Reshaping a minibinder for a flagellar FlbD family protein

The starting design is a mostly helical, 73-residue minibinder that lies against an edge strand and a neighbouring helix of its target, a flagellar FlbD family protein from Acidobacteriota. All structures here are predictions, and every verdict on binding is computed from their interfaces rather than measured.

The target: MIQLTRLNGNPIALNSDLIKFVENAPDTVITLINGEKVIVRETSAEVIHRIVEFRRAVLAGLPSWSGSDLNSAALNPQGAHPARSPEAFRRG

The starting binder: MSAVEAVIAKLEGMAEGFTEEQREIAKKVVELIKQGKYEKVEDAFVSKDRIDINFFLEIMELVEYVKEEEKKQ

This is the structural model for those sequences.
Amino acid sequence: MIQLTRLNGNPIALNSDLIKFVENAPDTVITLINGEKVIVRETSAEVIHRIVEFRRAVLAGLPSWSGSDLNSAALNPQGAHPARSPEAFRRG
Amino acid sequence: MSAVEAVIAKLEGMAEGFTEEQREIAKKVVELIKQGKYEKVEDAFVSKDRIDINFFLEIMELVEYVKEEEKKQ
């Protein structure tokens, strides 16, 4: 979900998987896959940036298993920093 | 083959299915990736009247791949 602002100032959360187009009319118009249109205060640049940042945050929460082909005698402790964000698993 | 070369080859293979506008964006993206200007790739989309989000996300996935591979250097 990405958070945006309707023209009246009310917050709205959109599932970016449901967004088909973002248009640069005088206002920013978001067309959903069902054909519904949402007008927001954010610029098209801000909208597409938030879509990417959400996707980056999801991918950054996933552990890399490319090191799992390492030898079985020594597990890689992933840099030994347990303070990595475990809350990502709640969404998982 | 470098991560940059791999992404350029993938974009060229995808270009058959691109609209004319999408091919223009892809060319600009290739130039930016070659220059290491990954933060400017989003700007290539903003100059257009309408942004196709599926196409945008496909391109950005490739950009993130290059960025991640360079971190492993």

The binder's short strand and its flanking residues, Asp49 to Ile53, run alongside target Lys20 to Asn24, joined by backbone hydrogen bonds. From the binder's fourth helix, Phe56, Leu57 and Met60 cover the target helix around Ile48, Ile51 and Val52. At the rim, binder Glu42 hydrogen-bonds to target His49, and binder Glu61 pairs with target Arg55. Each round mutates the running best and is compared with it.

1. What does V46H/D49R/L57I do? It ranks worse. Binder positions 46 and 49 keep their contacts, but the binder's new Ile57 reaches only target Arg55, whereas leucine also touched target Ile51. Binder Met60 loses target Val52 too, suggesting a looser fit between the helices.

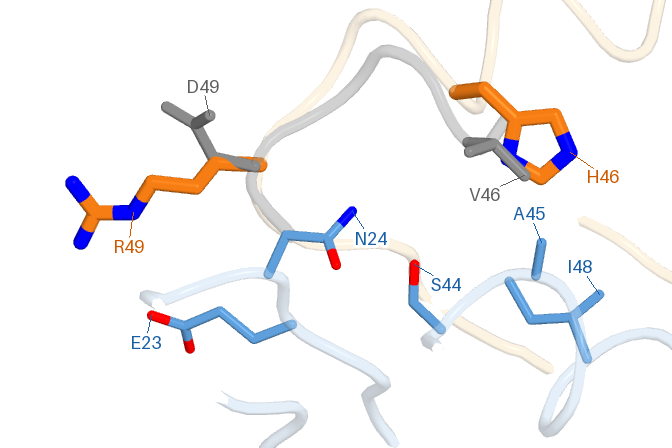
V46H and D49R near target Asn24 and Ala45, with old side chains in gray, new ones in orange and target residues in blue. These views use one predicted model apiece and draw its polar contacts as dashes; the description keeps to bonds found in a majority of the models.

2. How does E42S/E61M/E64Q fare? Predicted affinity decreases. The binder's short Ser42 no longer reaches target His49, and its uncharged Met61 gives up the salt bridge to target Arg55. Either loss at the rim could account for the drop.

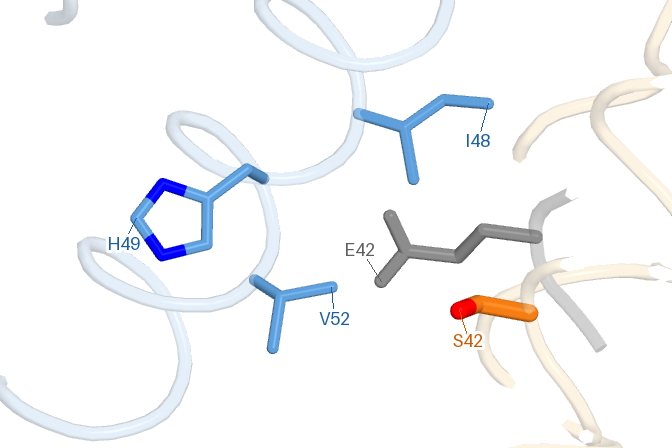
E42S beside target Ile48, His49 and Val52.

3. And F45D/K48T/E64Y? This set is predicted to diminish binding. Binder Phe45 and Lys48 only brushed target Ile48 and Asn24, respectively, and their replacements make no lasting contact. Binder Tyr64 grazes target Arg56 as glutamate did. Such small changes leave the result largely unexplained.

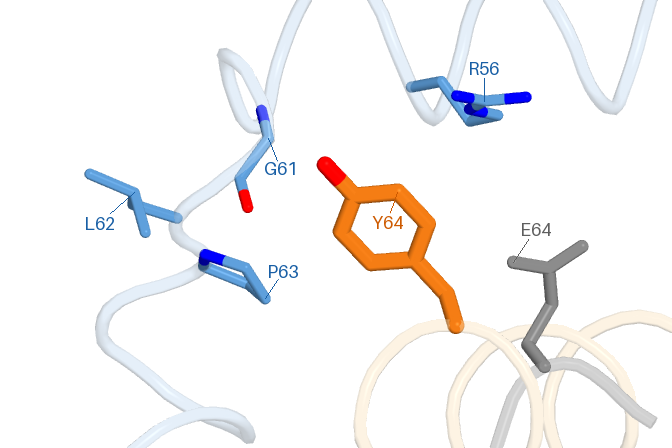
E64Y near target Arg56, Leu62 and Pro63.

4. What happens with R50F/D52Y/M60V? The design ranks far worse, and the model cannot place it reliably. Binder Arg50 and Asp52 had rested on target Phe21, and binder Met60 on target Val52. Two new rings may crowd the strand, or valine may be too short to reach the helix.

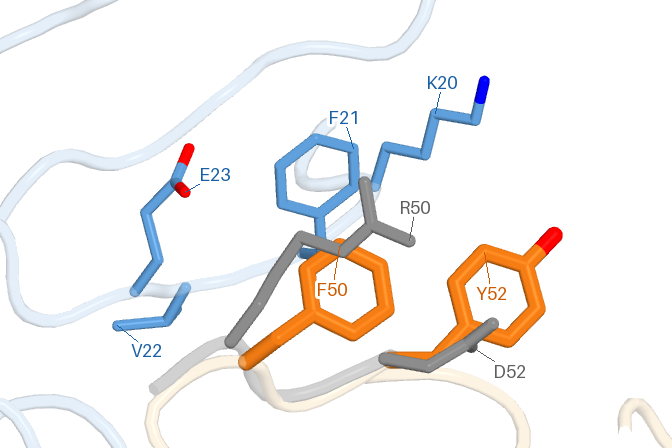
R50F and D52Y by target Lys20 to Glu23.

5. Where does F45Y/I53A/E61L lead? By the model, it is much less likely to bind, and no dependable pose emerges. Binder Ile53 had nestled among target Ile19 to Val22 and Ile51, a space alanine would probably leave partly empty. Leucine at binder position 61 also cannot form the salt bridge to target Arg55.

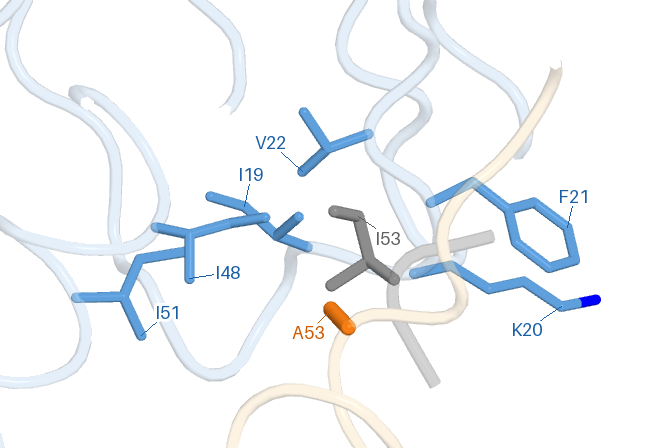
I53A among target Ile19, Phe21, Val22 and Ile51.

6. What about F45K/I51K/E64R? Predicted affinity falls sharply, and the binder's placement is uncertain. Its Ile51 had leaned on target Ile48, so lysine would bring a charge to a greasy patch. Its new Arg64 might also repel target Arg56.

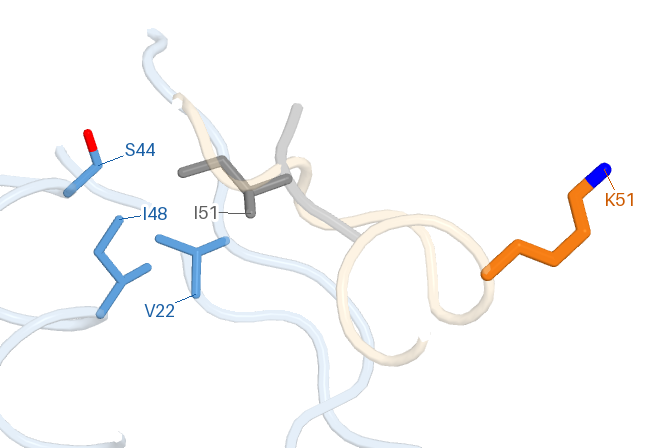
I51K near target Val22, Ser44 and Ile48, with the variant laid onto the earlier design's pose.

7. How does E42Y/R50L/L57M compare? It ranks below the running best. Binder Tyr42 merely skims the target helix, without the hydrogen bond to His49. Binder Leu50 still lies on target Phe21 and Glu23 but has no charge to complement the latter. Binder Met57 trades target Ile51 for Val52, which binder Met60 stops touching.

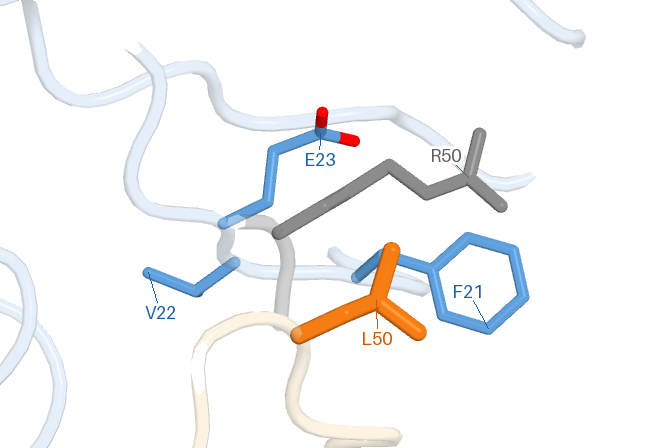
R50L over target Phe21, Val22 and Glu23.

8. What comes of V46A/I53V/E64D? It is predicted to boost binding and becomes the running best. Binder Asp64 forms a salt bridge with target Arg56, which the longer glutamate only grazed. Binder Val53 keeps its backbone bond and most of its packing, ceding target Val22 to binder Ile51, while binder Ala46 still meets target Ala45. The new charge pair is a plausible cause, though the smaller side chains may also help.

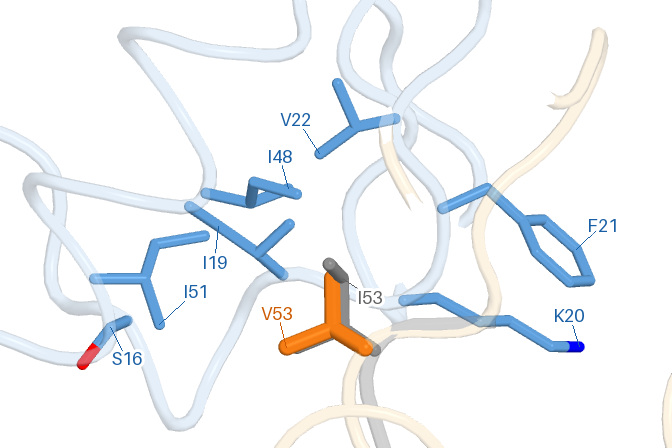
I53V among target Ile19, Lys20, Phe21, Val22 and Ile51.

9. What is the effect of A46Q/R50Y/D52R? A large drop in predicted affinity follows. All three positions keep their packing partners, but binder Tyr50 loses the salt bridge that arginine makes with target Glu23 in the running best. The charge reversal at binder position 52 may add to the cost.

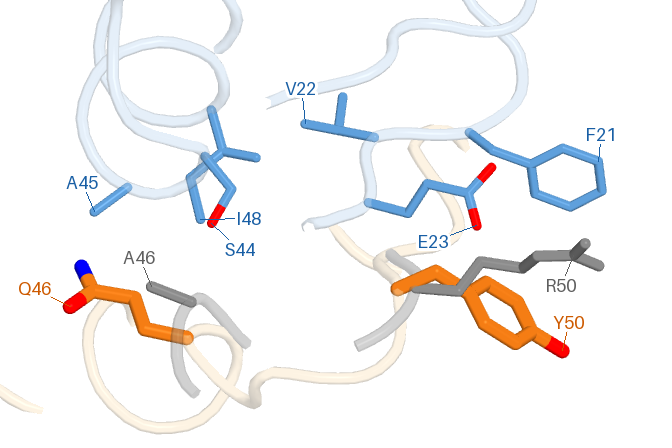
R50Y and A46Q near target Phe21, Glu23 and Ala45.

10. How does the model treat I51W/V53T/L57A? It ranks the variant far worse and finds no trustworthy pose. The original binder residues together covered target Ile19, Val22, Ile48, Ile51 and Val52. Tryptophan adds bulk, threonine adds polarity and alanine removes packing, and any of these could upset that core.

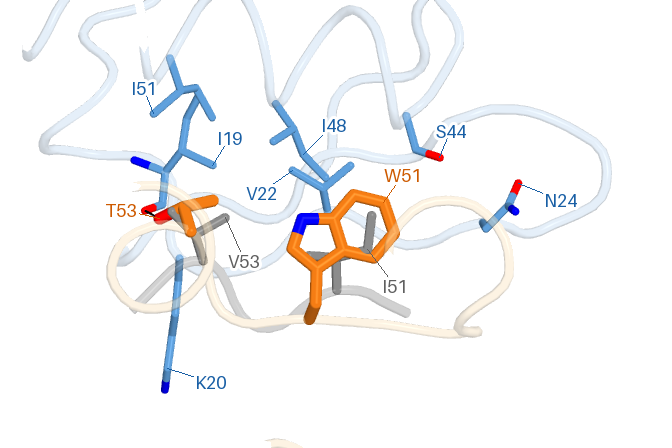
I51W and V53T near target Ile19, Val22, Ile48 and Ile51.

11. And K48S/R50K/I51R? These mutations are predicted to diminish binding greatly. Binder Arg51 holds its backbone bond to target Val22 but no longer packs against it. Binder Lys50 misses the salt bridge to target Glu23 despite its charge, and binder Ser48 lets go of target Asn24. Contacts with target Ala45, His49 and Val52 are lost as well, so strand pairing alone seems insufficient.

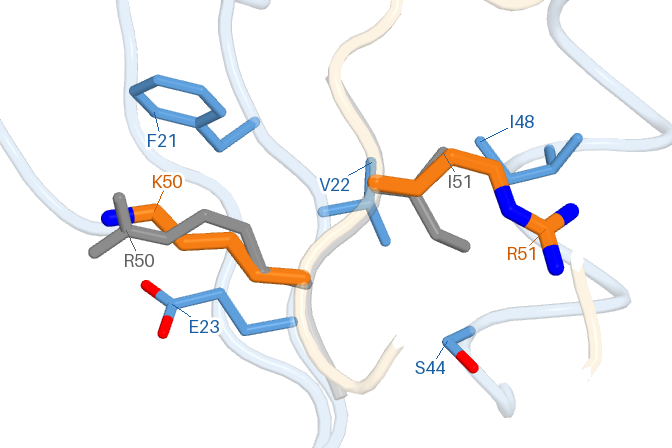
I51R and R50K by target Val22, Glu23 and Ile48.

12. What does M1P/S47A/D49S bring? Predicted affinity increases, making this the running best. Binder positions 1 and 47 have no stable contact before or after, and binder Ser49 keeps aspartate's backbone bond to target Asn24. The contacts don't explain the gain, though shedding a negative charge near target Glu23 might help.

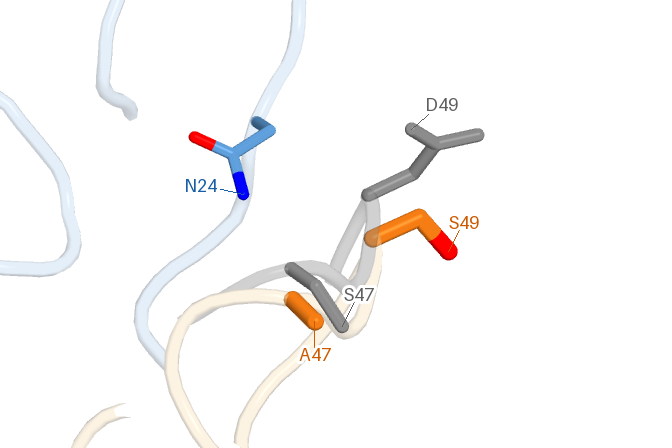
D49S and S47A near target Asn24.

13. How does S49H/R50Y/V53Q turn out? It is less likely to bind, by the model. Binder Gln53 gains hydrogen bonds to the backbone of target Ser16 and Ile19 but stops packing against Lys20 and Phe21. Binder Asp52 also leaves target Phe21, while binder His49 and Tyr50 keep their predecessors' contacts. The added polar bonds may not repay the lost packing.

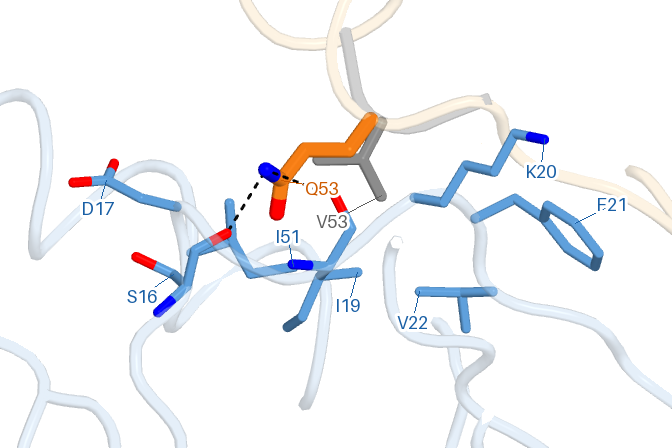
V53Q among target Ser16, Ile19, Lys20 and Phe21.

14. What follows from E42K/K48Q/L57E? The variant ranks worse. Binder Glu57 gains a salt bridge to target Arg55 but loses touch with Val52. Binder Lys42 still hydrogen-bonds to target His49, yet sets a positive charge beside Arg56, where glutamate forms a salt bridge in the running best. Binder Gln48 only brushes target Asn24. The new charge pair apparently cannot offset the rest.

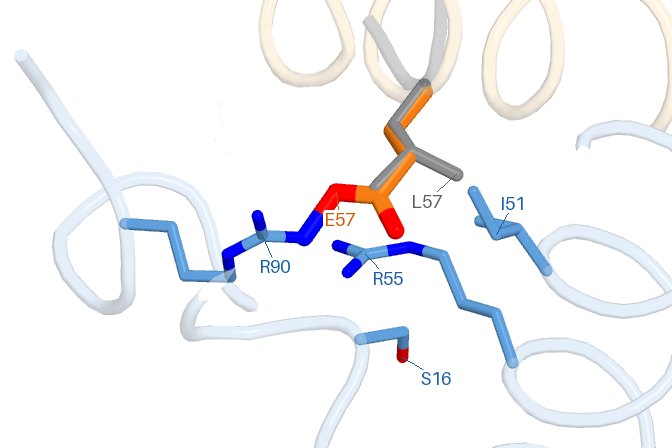
L57E near target Ile51 and Arg55, with the old binder laid onto the new pose.

15. What about G13R/E21S/F56L? The model predicts a boost in binding, and this becomes the running best. Binder Leu56 covers target Ile48 and Val52 as phenylalanine did, and binder positions 13 and 21 stay off the interface. Binder Lys67 no longer sits close to the like charge of target Arg56. That relief or a neater fit by leucine could be responsible.

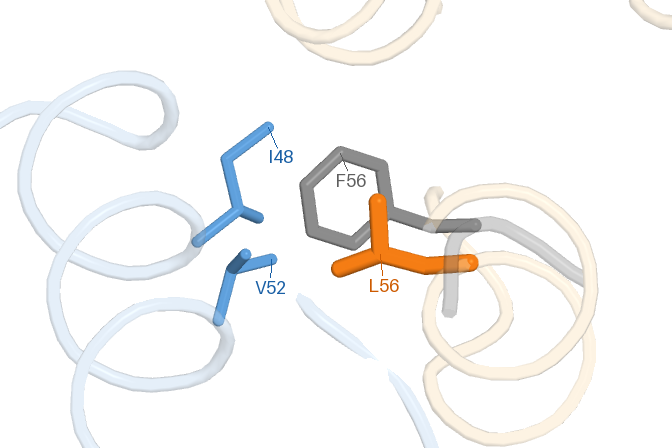
F56L against target Ile48 and Val52.

16. How does A3P/Q22D/E39D do? Predicted affinity goes down. None of these binder positions steadily touches the target before or after, so the effect is presumably indirect. Proline and aspartate both tend to be poor helix formers, and binder Lys67 returns to the vicinity of target Arg56.

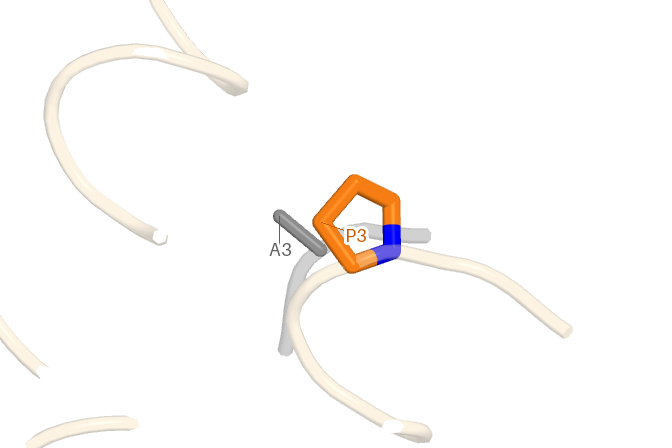
A3P, with no target residue close enough to be drawn.

17. Where does K48R/L56K/E61L leave the design? It ranks far worse, and the binder shifts on the target. Binder Lys56 keeps target Ile48 but loses Val52, binder Leu61 swaps the salt bridge to target Arg55 for contact with Leu59, and binder Arg48 drops away from target Asn24. A charge in the hydrophobic core is a likely contributor, though it was not tested alone.

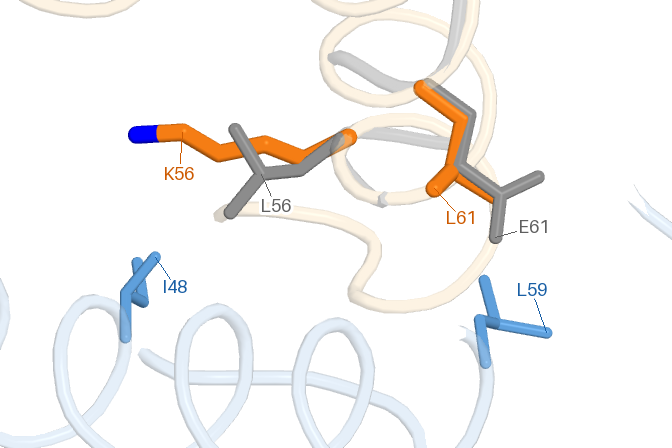
E61L and L56K near target Ile48 and Leu59, with the old binder laid onto the new pose.

The best design overall comes from round 15 and carries V46A/I53V/E64D, M1P/S47A/D49S and G13R/E21S/F56L. It ranks far better than the start, and its interface is predicted with confidence.

The final binder: PSAVEAVIAKLERMAEGFTESQREIAKKVVELIKQGKYEKVEDAFAAKSRIDVNFLLEIMELVDYVKEEEKKQ

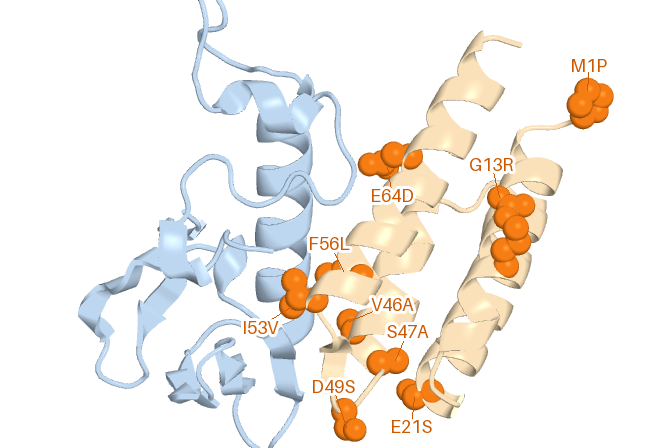
The whole final complex, with the target in pale blue, the binder in pale orange and side chains that differ from the start as orange spheres.

So what does this target want? Mutations always came in threes, so single-position preferences are inferences. The predictions favor a binder whose residues 49, 51 and 53 pair backbone to backbone with target Asn24, Val22 and Lys20, with Arg50 and Asp52 of the binder lying over target Phe21. Beside that strand, they favor medium-sized hydrophobic side chains: binder Ile51, Val53, Leu56, Leu57 and Met60, covering target Ile19, Val22, Ile48, Ile51 and Val52.

At the rim, the model prefers acids, with binder Glu42 facing target His49 and Arg56, binder Glu61 facing target Arg55, and binder Asp64 facing target Arg56. Small residues suit binder positions 46 and 49, and every variant that replaced binder Phe45, Lys48 or Arg50 ranked lower. The predictions argue against charged or polar side chains in the core, tryptophan at binder position 51, alanine at 53 or 57, and positive charge near target Arg56.